# Fitting a helical minibinder to a Rozella allomycis protein

The surface this binder covers is mostly beta sheet. Greasy leucine, isoleucine and phenylalanine side chains lie among small serines, with histidines and an acidic turn nearby. It belongs to a 4'-phosphopantetheinyl transferase superfamily domain-containing protein from Rozella allomycis.

Target sequence: MNLKPIMKIPVTEGLVDLAMLLGIGTDLLCLRRFFDICQRRGADRVARKILSEREFAEYLKKGKDGWRYLASRFSVKEAAYKAMYPDKILELKMVSYVIGSAKPQIFVKGINNIYRFHASVSHDADMLSSFVVVEKDTTNDVQ

Starting binder, 64 residues: GLSEEEKERRAERLQEARERHAREALEIARRAAGGSPEDLRRALEQLDEKARELAREGNEILES

The two are predicted to dock like this:
């Protein structure tokens, strides 16, 4: 049936076999190192490579805290990428991490009606950690 | 700063911590798979705690 099973051997294939859980990714980021990168390359240049258009508009409002905004988004997006790899290769700018009055949400251009992403983000002094869980969104009718 | 050998050792410890917490997080998510919305909510709360634990361990490794 599947003529190329070797392309489906990775651990993520086992995650796809779980009922609603399709993948998980994690990232651990050193805030001091990330700040140094932003200082060396320019925070705006880094933001243009990482952020979606929606996130870039928010970034511009952060002023001196912009690098922290970038750090959290980069880490979440790295975790999201790992959660979907290799079944779908996410680009960082496709992803938006939105913090509102409720639990933070992840939206991914073109697939947010198929998959639901859940993020857990925390920091302790110089380390920021992220987990992203991906499930298939069964609340939308296929059209 | 740190020697290249010390940087590599630190990177290895960070990677090991990341992988261990990822395996634990996978088990949390796997146990909630196919469960109720309440099961998923509880799993996500446990993942919030895992994120905090990983950040704390990562910082301890940086300072060791």
């Amino acid at each position: 049936m599947n003529l190329k099973p070797i392309m489906k051997i990775p651990v993520t294939e086992g995650l796809v076999d779980l009922a609603m859980l399709l993948g998980i990714g994690t990232d651990l980021l050193c805030l001091r190192r990330f700040f140094d990168i932003c200082q060396r390359r320019g925070a705006d240049r880094v933001a243009r490579k990482i952020l979606s258009e929606r996130e870039f508009a928010e970034y511009l409002k952060k002023g001196k805290d912009g690098w922290r905004y970038l750090a959290s988004r980069f880490s979440v997006k790295e975790a999201a990428y790992k959660a979907m790899y290799p079944d779908k290769i996410l680009e960082l700018k496709m992803v938006s991490y939105v913090i509102g009055s409720a639990k933070p949400q992840i939206f991914v251009k073109g697939i947010n009606n198929i998959y639901r992403f859940h993020a857990s983000v925390s920091h302790d002094a110089d380390m920021l950690s992220s987990f992203v869980v991906v499930e298939k969104d069964t609340t939308n009718d296929v059209q | 700063g740190l020697s290249e050998e010390e940087k590599e050792r630190r990177a290895e410890r960070l990677q090991e911590a990341r992988e261990r917490h990822a395996r634990e997080a996978l088990e949390i998510a796997r146990r909630a798979a196919g469960g109720s919305p309440e099961d998923l909510r509880r799993a996500l709360e446990q993942l919030d705690e895992k994120a905090r634990e990983l950040a704390r361990e990562g910082n301890e490794i940086l300072e060791s």

All structures and outcomes here were predicted by computer, and none was measured in a lab.

At the start, the binder's first helix lay against target L21, I24, T26, L28 and F131. Its second helix ran from target H118, across S120, S129 and F131, to D124 and M127. Each trial made substitutions in the best design so far and was compared with that design.

## Trial 1: A55Y

With A55Y, predicted affinity fell sharply. The alanine, on the second helix, had rested against target H123 and D124, and the tyrosine variant could not be placed reliably. There was probably too little room for a ring.

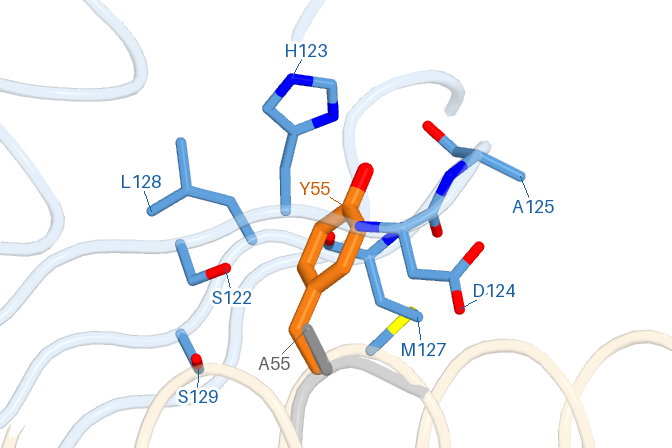
A55Y laid onto the earlier pose, with the old side chain gray, the new one orange and target residues, including H123 and D124, blue. The close-ups each come from a single predicted structure, whose polar contacts are dashed; only those that persist from model to model count as bonds in the text.

## Trial 2: A51I

Substituting A51I lowered predicted affinity. This second-helix alanine had touched target S120 and F131 and made a backbone hydrogen bond to S129. The variant's position was uncertain, perhaps because a branched side chain hindered so close an approach.

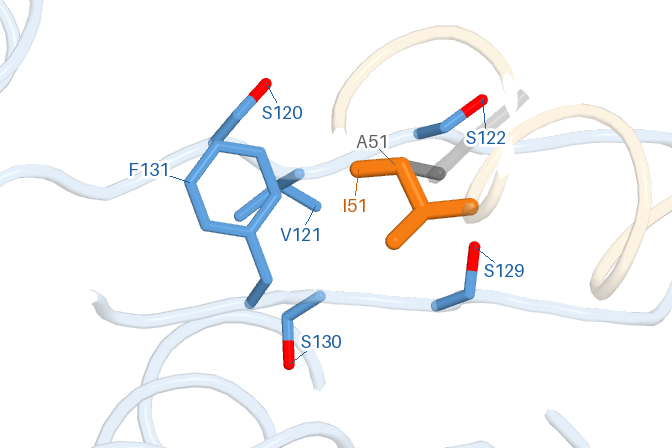
A51I beside target S120, S129 and F131.

## Trial 3: L40M/N59A

With L40M/N59A, predicted affinity rose, and both second-helix substitutions were kept. Binder L40 had grazed target H118 and E135, while methionine grazed only E135. Position 59 met target D124 before and after. These contacts do not explain the gain.

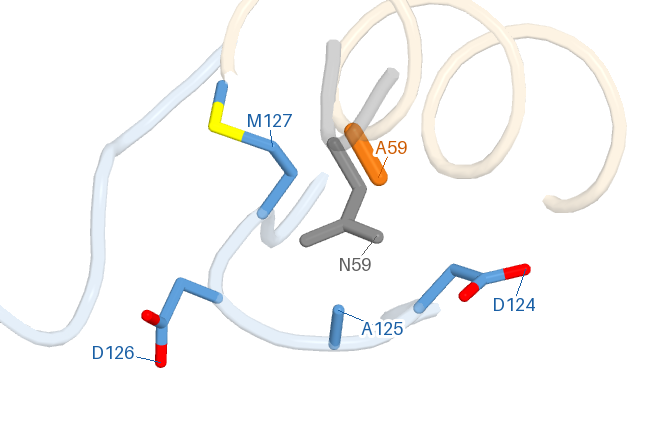
N59A near target D124 and M127.

## Trial 4: R18M/A25G

The pair R18M/A25G sent predicted affinity far down. On the first helix, R18 had contacted target T26 and D27, near the like-charged K82, and A25 had touched target F131. No dependable arrangement emerged. Any relief from charge repulsion may have been outweighed by lost contacts or by glycine loosening the helix.

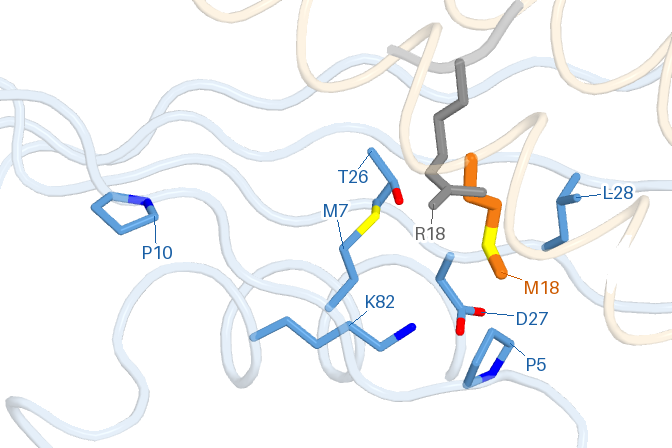
R18M with target T26, D27 and K82.

## Trial 5: A22L

Substituting A22L raised predicted affinity. On the first helix, alanine had reached only target T26, whereas leucine also reached I24 and G25. The larger hydrophobic side chain apparently filled open space along that strand, and it was carried forward.

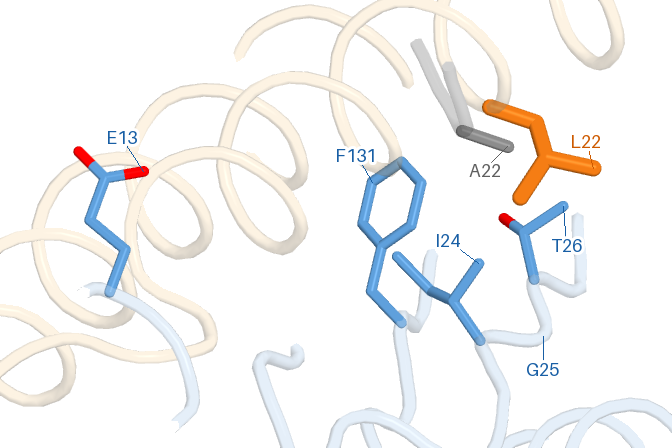
A22L alongside target I24, G25 and T26.

## Trial 6: A29V/R52I

The pair A29V/R52I sent predicted affinity up, and both joined the best design so far. On the first helix, valine kept alanine's contact with target L21 and added V133, a natural hydrophobic partner. On the second, isoleucine only brushed target S122, where arginine had sat more firmly. Binder L47 also gained contact with target F131, while binder M40 left target E135. Neither substitution can be credited separately.

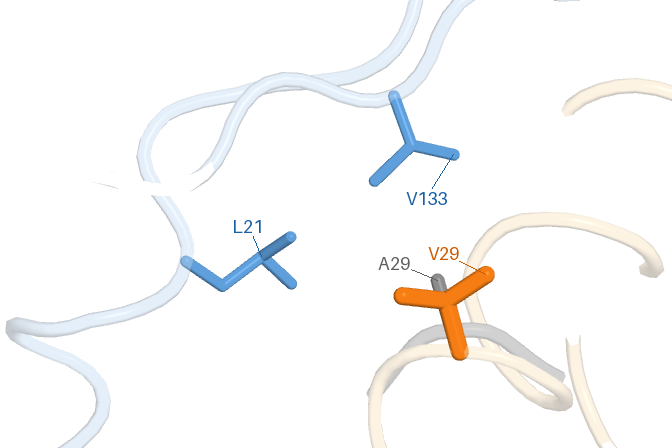
A29V with target L21 and V133.

## Trial 7: L44V/L54A

After L44V/L54A, both on the second helix, predicted affinity fell steeply. Valine retained the contact with target H118 and added a backbone hydrogen bond to S120. Binder L54 had covered target L28, S129 and F131, but alanine only skimmed L28 and S129. Despite some new contacts elsewhere, binder L47 left target F131, and binder D48 and A51 lost their backbone hydrogen bonds to the sheet. Reduced hydrophobic burial is a plausible cause.

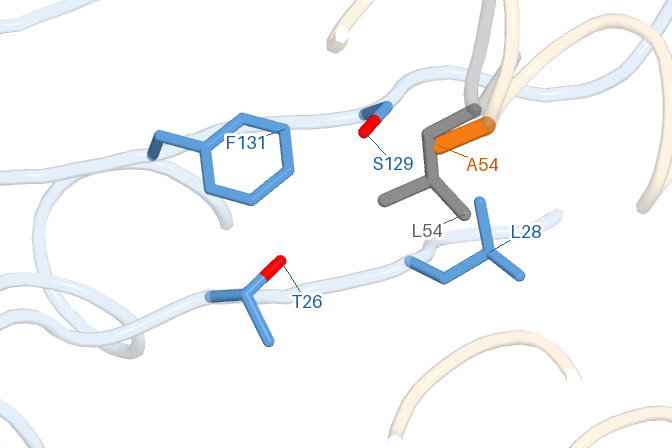
L54A over target L28, S129 and F131.

## Trial 8: A33V/A51H

Combining A33V/A51H brought a large fall in predicted affinity. Binder A33, in a loop, had made no lasting target contact, while A51 had sat tight against the sheet. The variant had no trustworthy placement. Crowding by histidine is the likelier cause, though the loop substitution may have contributed.

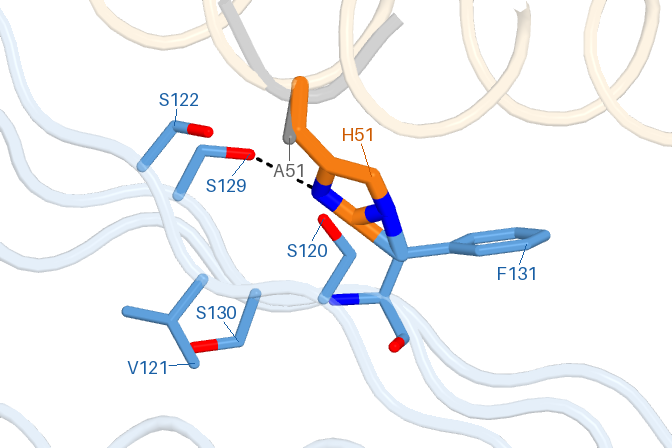
A51H among target S120, S129 and F131.

## Trial 9: L22A/A59H

With L22A/A59H, predicted affinity dropped a long way. Position 22 gave up target I24 and G25, keeping only T26. Position 59 traded target D124 and M127 for A125 and a hydrogen bond to D126, and binder L47 lost target F131. The result fits leucine's benefit in trial 5, but histidine's share is unknown.

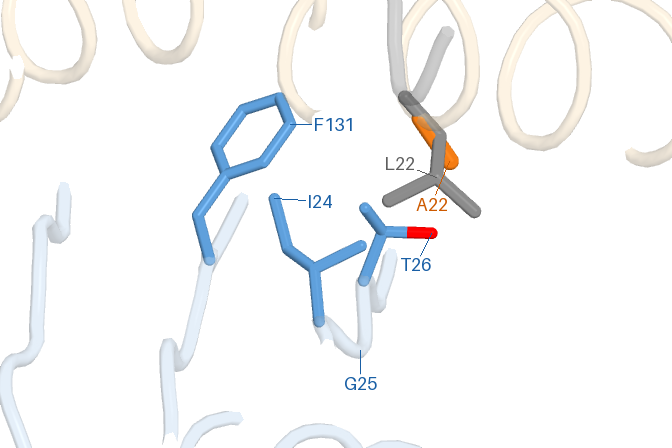
L22A next to target I24, G25 and T26.

## Trial 10: L44F

After L44F, predicted affinity fell. The ring kept leucine's contact with target H118 and added V133, but binder L47 came away from target F131. The extra bulk may have disturbed more useful packing one helical turn along.

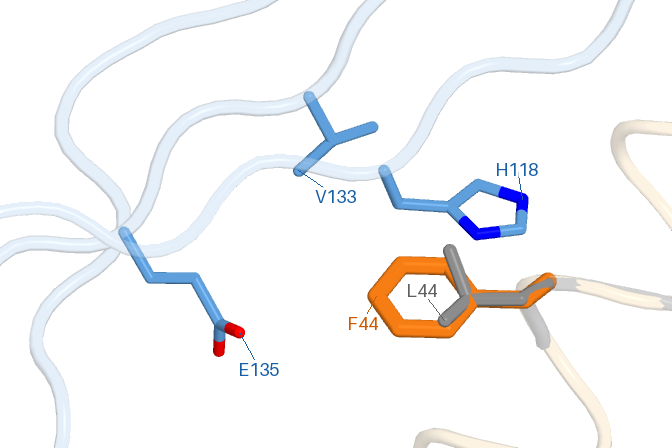
L44F with target H118, V133 and E135.

## Trial 11: A25L/I52M

Together, A25L/I52M lowered predicted affinity greatly. Binder A25 had faced target F131, and binder I52 had lightly touched target S122. The resulting complex was too uncertain to read, though leucine may have been too large for the space beside the ring.

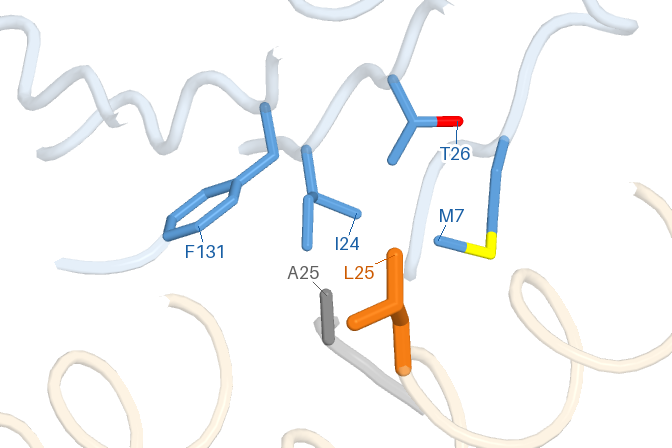
A25L near target I24, T26 and F131.

## Trial 12: H21I/A51I

Following H21I/A51I, predicted affinity fell heavily. Binder I21, on the first helix, met target F131 more fully than histidine had. Binder I51 left target S120 and spread across S122, S129, S130 and F131, keeping the backbone hydrogen bond. Although binder L44 gained target V133, binder L22 lost target G25, binder L54 lost target F131, and binder D48 lost its backbone hydrogen bond to target S120. Local gains seem to have spoiled the wider fit.

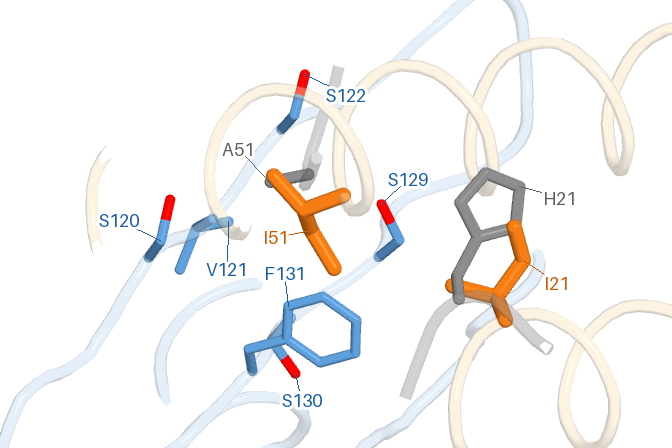
A51I and H21I with target S120, S122, S129 and F131.

## Trial 13: K50R

Substituting K50R left predicted affinity about level, so lysine stayed. At this second-helix position both residues leaned on target F131, presumably because each offers a long, flexible stem beneath its positive tip.

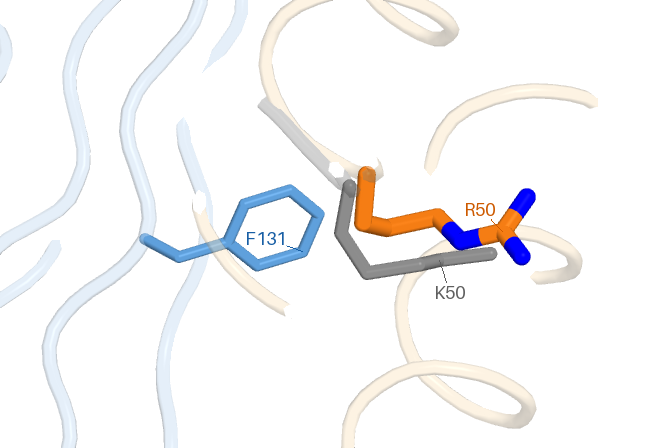
K50R beside target F131.

## Trial 14: K50V

With K50V, predicted affinity fell sharply. Valine still touched target F131, but binder L22 and L26 lost target G25 and I24, respectively, and the backbone hydrogen bond between binder D48 and target S120 disappeared. A short, branched residue, less suited to a helix, may have altered how both helices sat.

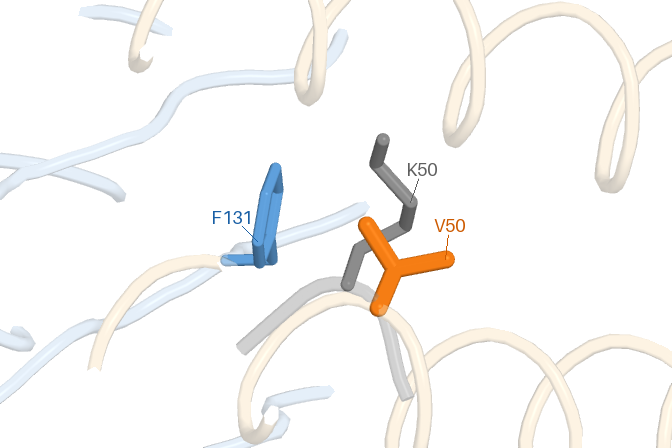
K50V beside target F131.

## Trial 15: L14F/L54Q

Combining L14F/L54Q cut predicted affinity severely. Binder L14, on the first helix, had only grazed target L28 and M127, whereas binder L54 had lain over target L28, S129 and F131. The variant found no convincing position. Polar glutamine probably suited that greasy patch poorly, though the new ring could also have interfered.

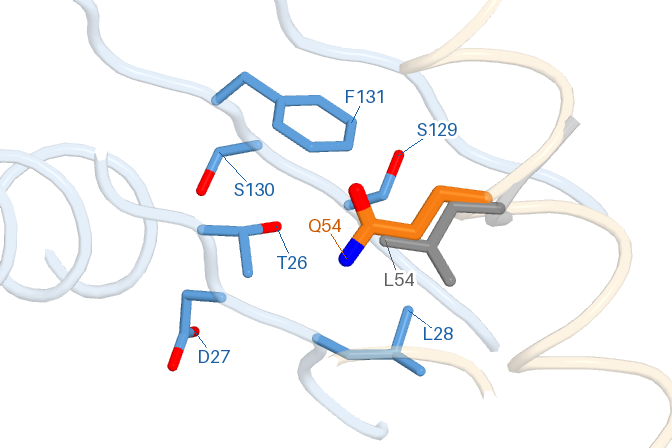
L54Q laid onto the earlier pose, near target L28, S129 and F131.

## Trial 16: V29F/L54M

After V29F/L54M, predicted affinity was far lower. Position 29 kept target V133 but exchanged L21 for I24, while methionine retained all of leucine's partners. The binder shifted, and its D48 lost the backbone hydrogen bond to target S120. The bulky ring may have forced the move, although methionine cannot be ruled out.

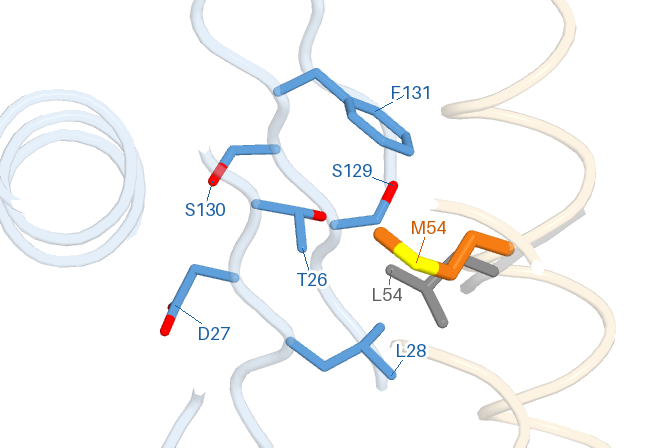
L54M over target L28, S129 and F131.

## Trial 17: L47N/A55N

The substitutions L47N/A55N produced a steep fall in predicted affinity. The original second-helix residues had contacted target F131 and H123, respectively, and the variant's placement was unreliable. Burying amides without hydrogen-bond partners may have been costly, and position 55 may again have been crowded.

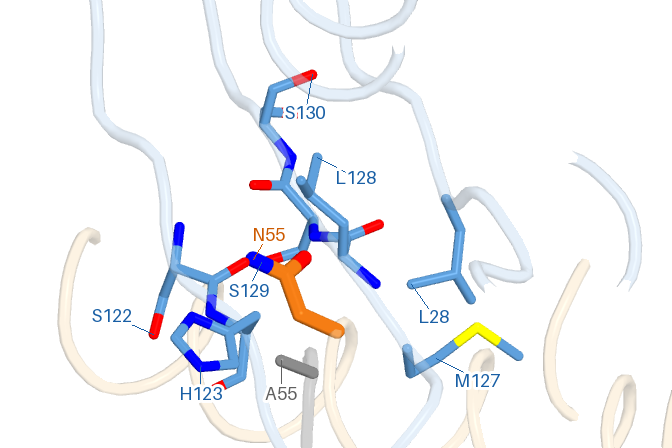
A55N laid onto the earlier pose, near target S122, H123 and M127.

## Trial 18: R30Y/L44H

With R30Y/L44H, predicted affinity dropped greatly. Binder R30, on the first helix, had brushed target L18 and L21, and binder L44 had rested on target H118. No clear binding arrangement was predicted, so the contacts cannot show which substitution did the harm.

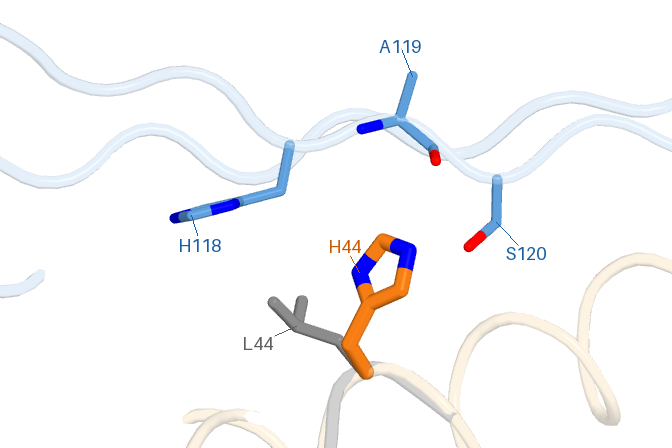
L44H by target H118, A119 and S120.

## The final design

The best design overall came from trial 6 and carried A22L/A29V/L40M/R52I/N59A. Its predicted affinity was far above that of the start, and its interface was modelled with confidence.

Final sequence: GLSEEEKERRAERLQEARERHLREALEIVRRAAGGSPEDMRRALEQLDEKAIELAREGAEILES

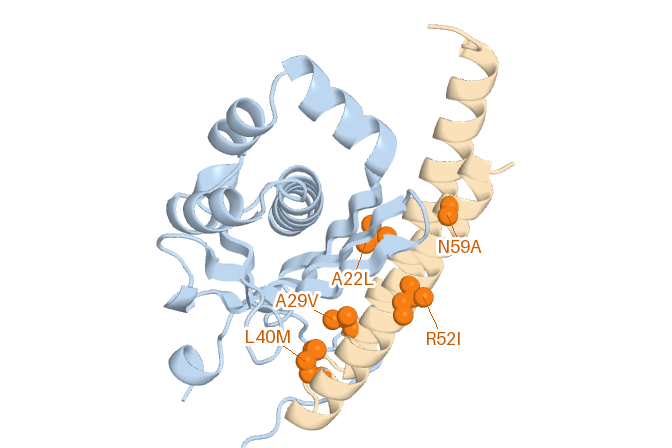
The whole final complex, with the target pale blue, the binder pale orange and side chains that differ from the start as orange spheres.

## What this target wants

The predictions favor a binder that surrounds target F131, here using A25, L47, K50, A51 and L54. Binder position 50 accepted lysine or arginine but not valine. Medium-sized hydrophobic residues suited the surrounding surface: binder L22 along target I24 to T26, the only gain traced to a single substitution, and probably binder V29 against target L21 and V133. Leucine also fared best at binder positions 44 and 54, though 54 was only changed in pairs.

Where the helices come close to the sheet, the predictions favor alanine, at binder positions 51 and 55 and less certainly 25. They also favor preserving the backbone hydrogen bonds that join binder D48 to target S120 and binder A51 to target S129. At the far end, binder R56 formed a salt bridge with target D124, and binder A59 and L62 covered target M127.

The changes to avoid appear to be extra bulk at the tight alanine sites, small or polar replacements for the interface leucines, and any new contact that pulls the rest of the binder out of place.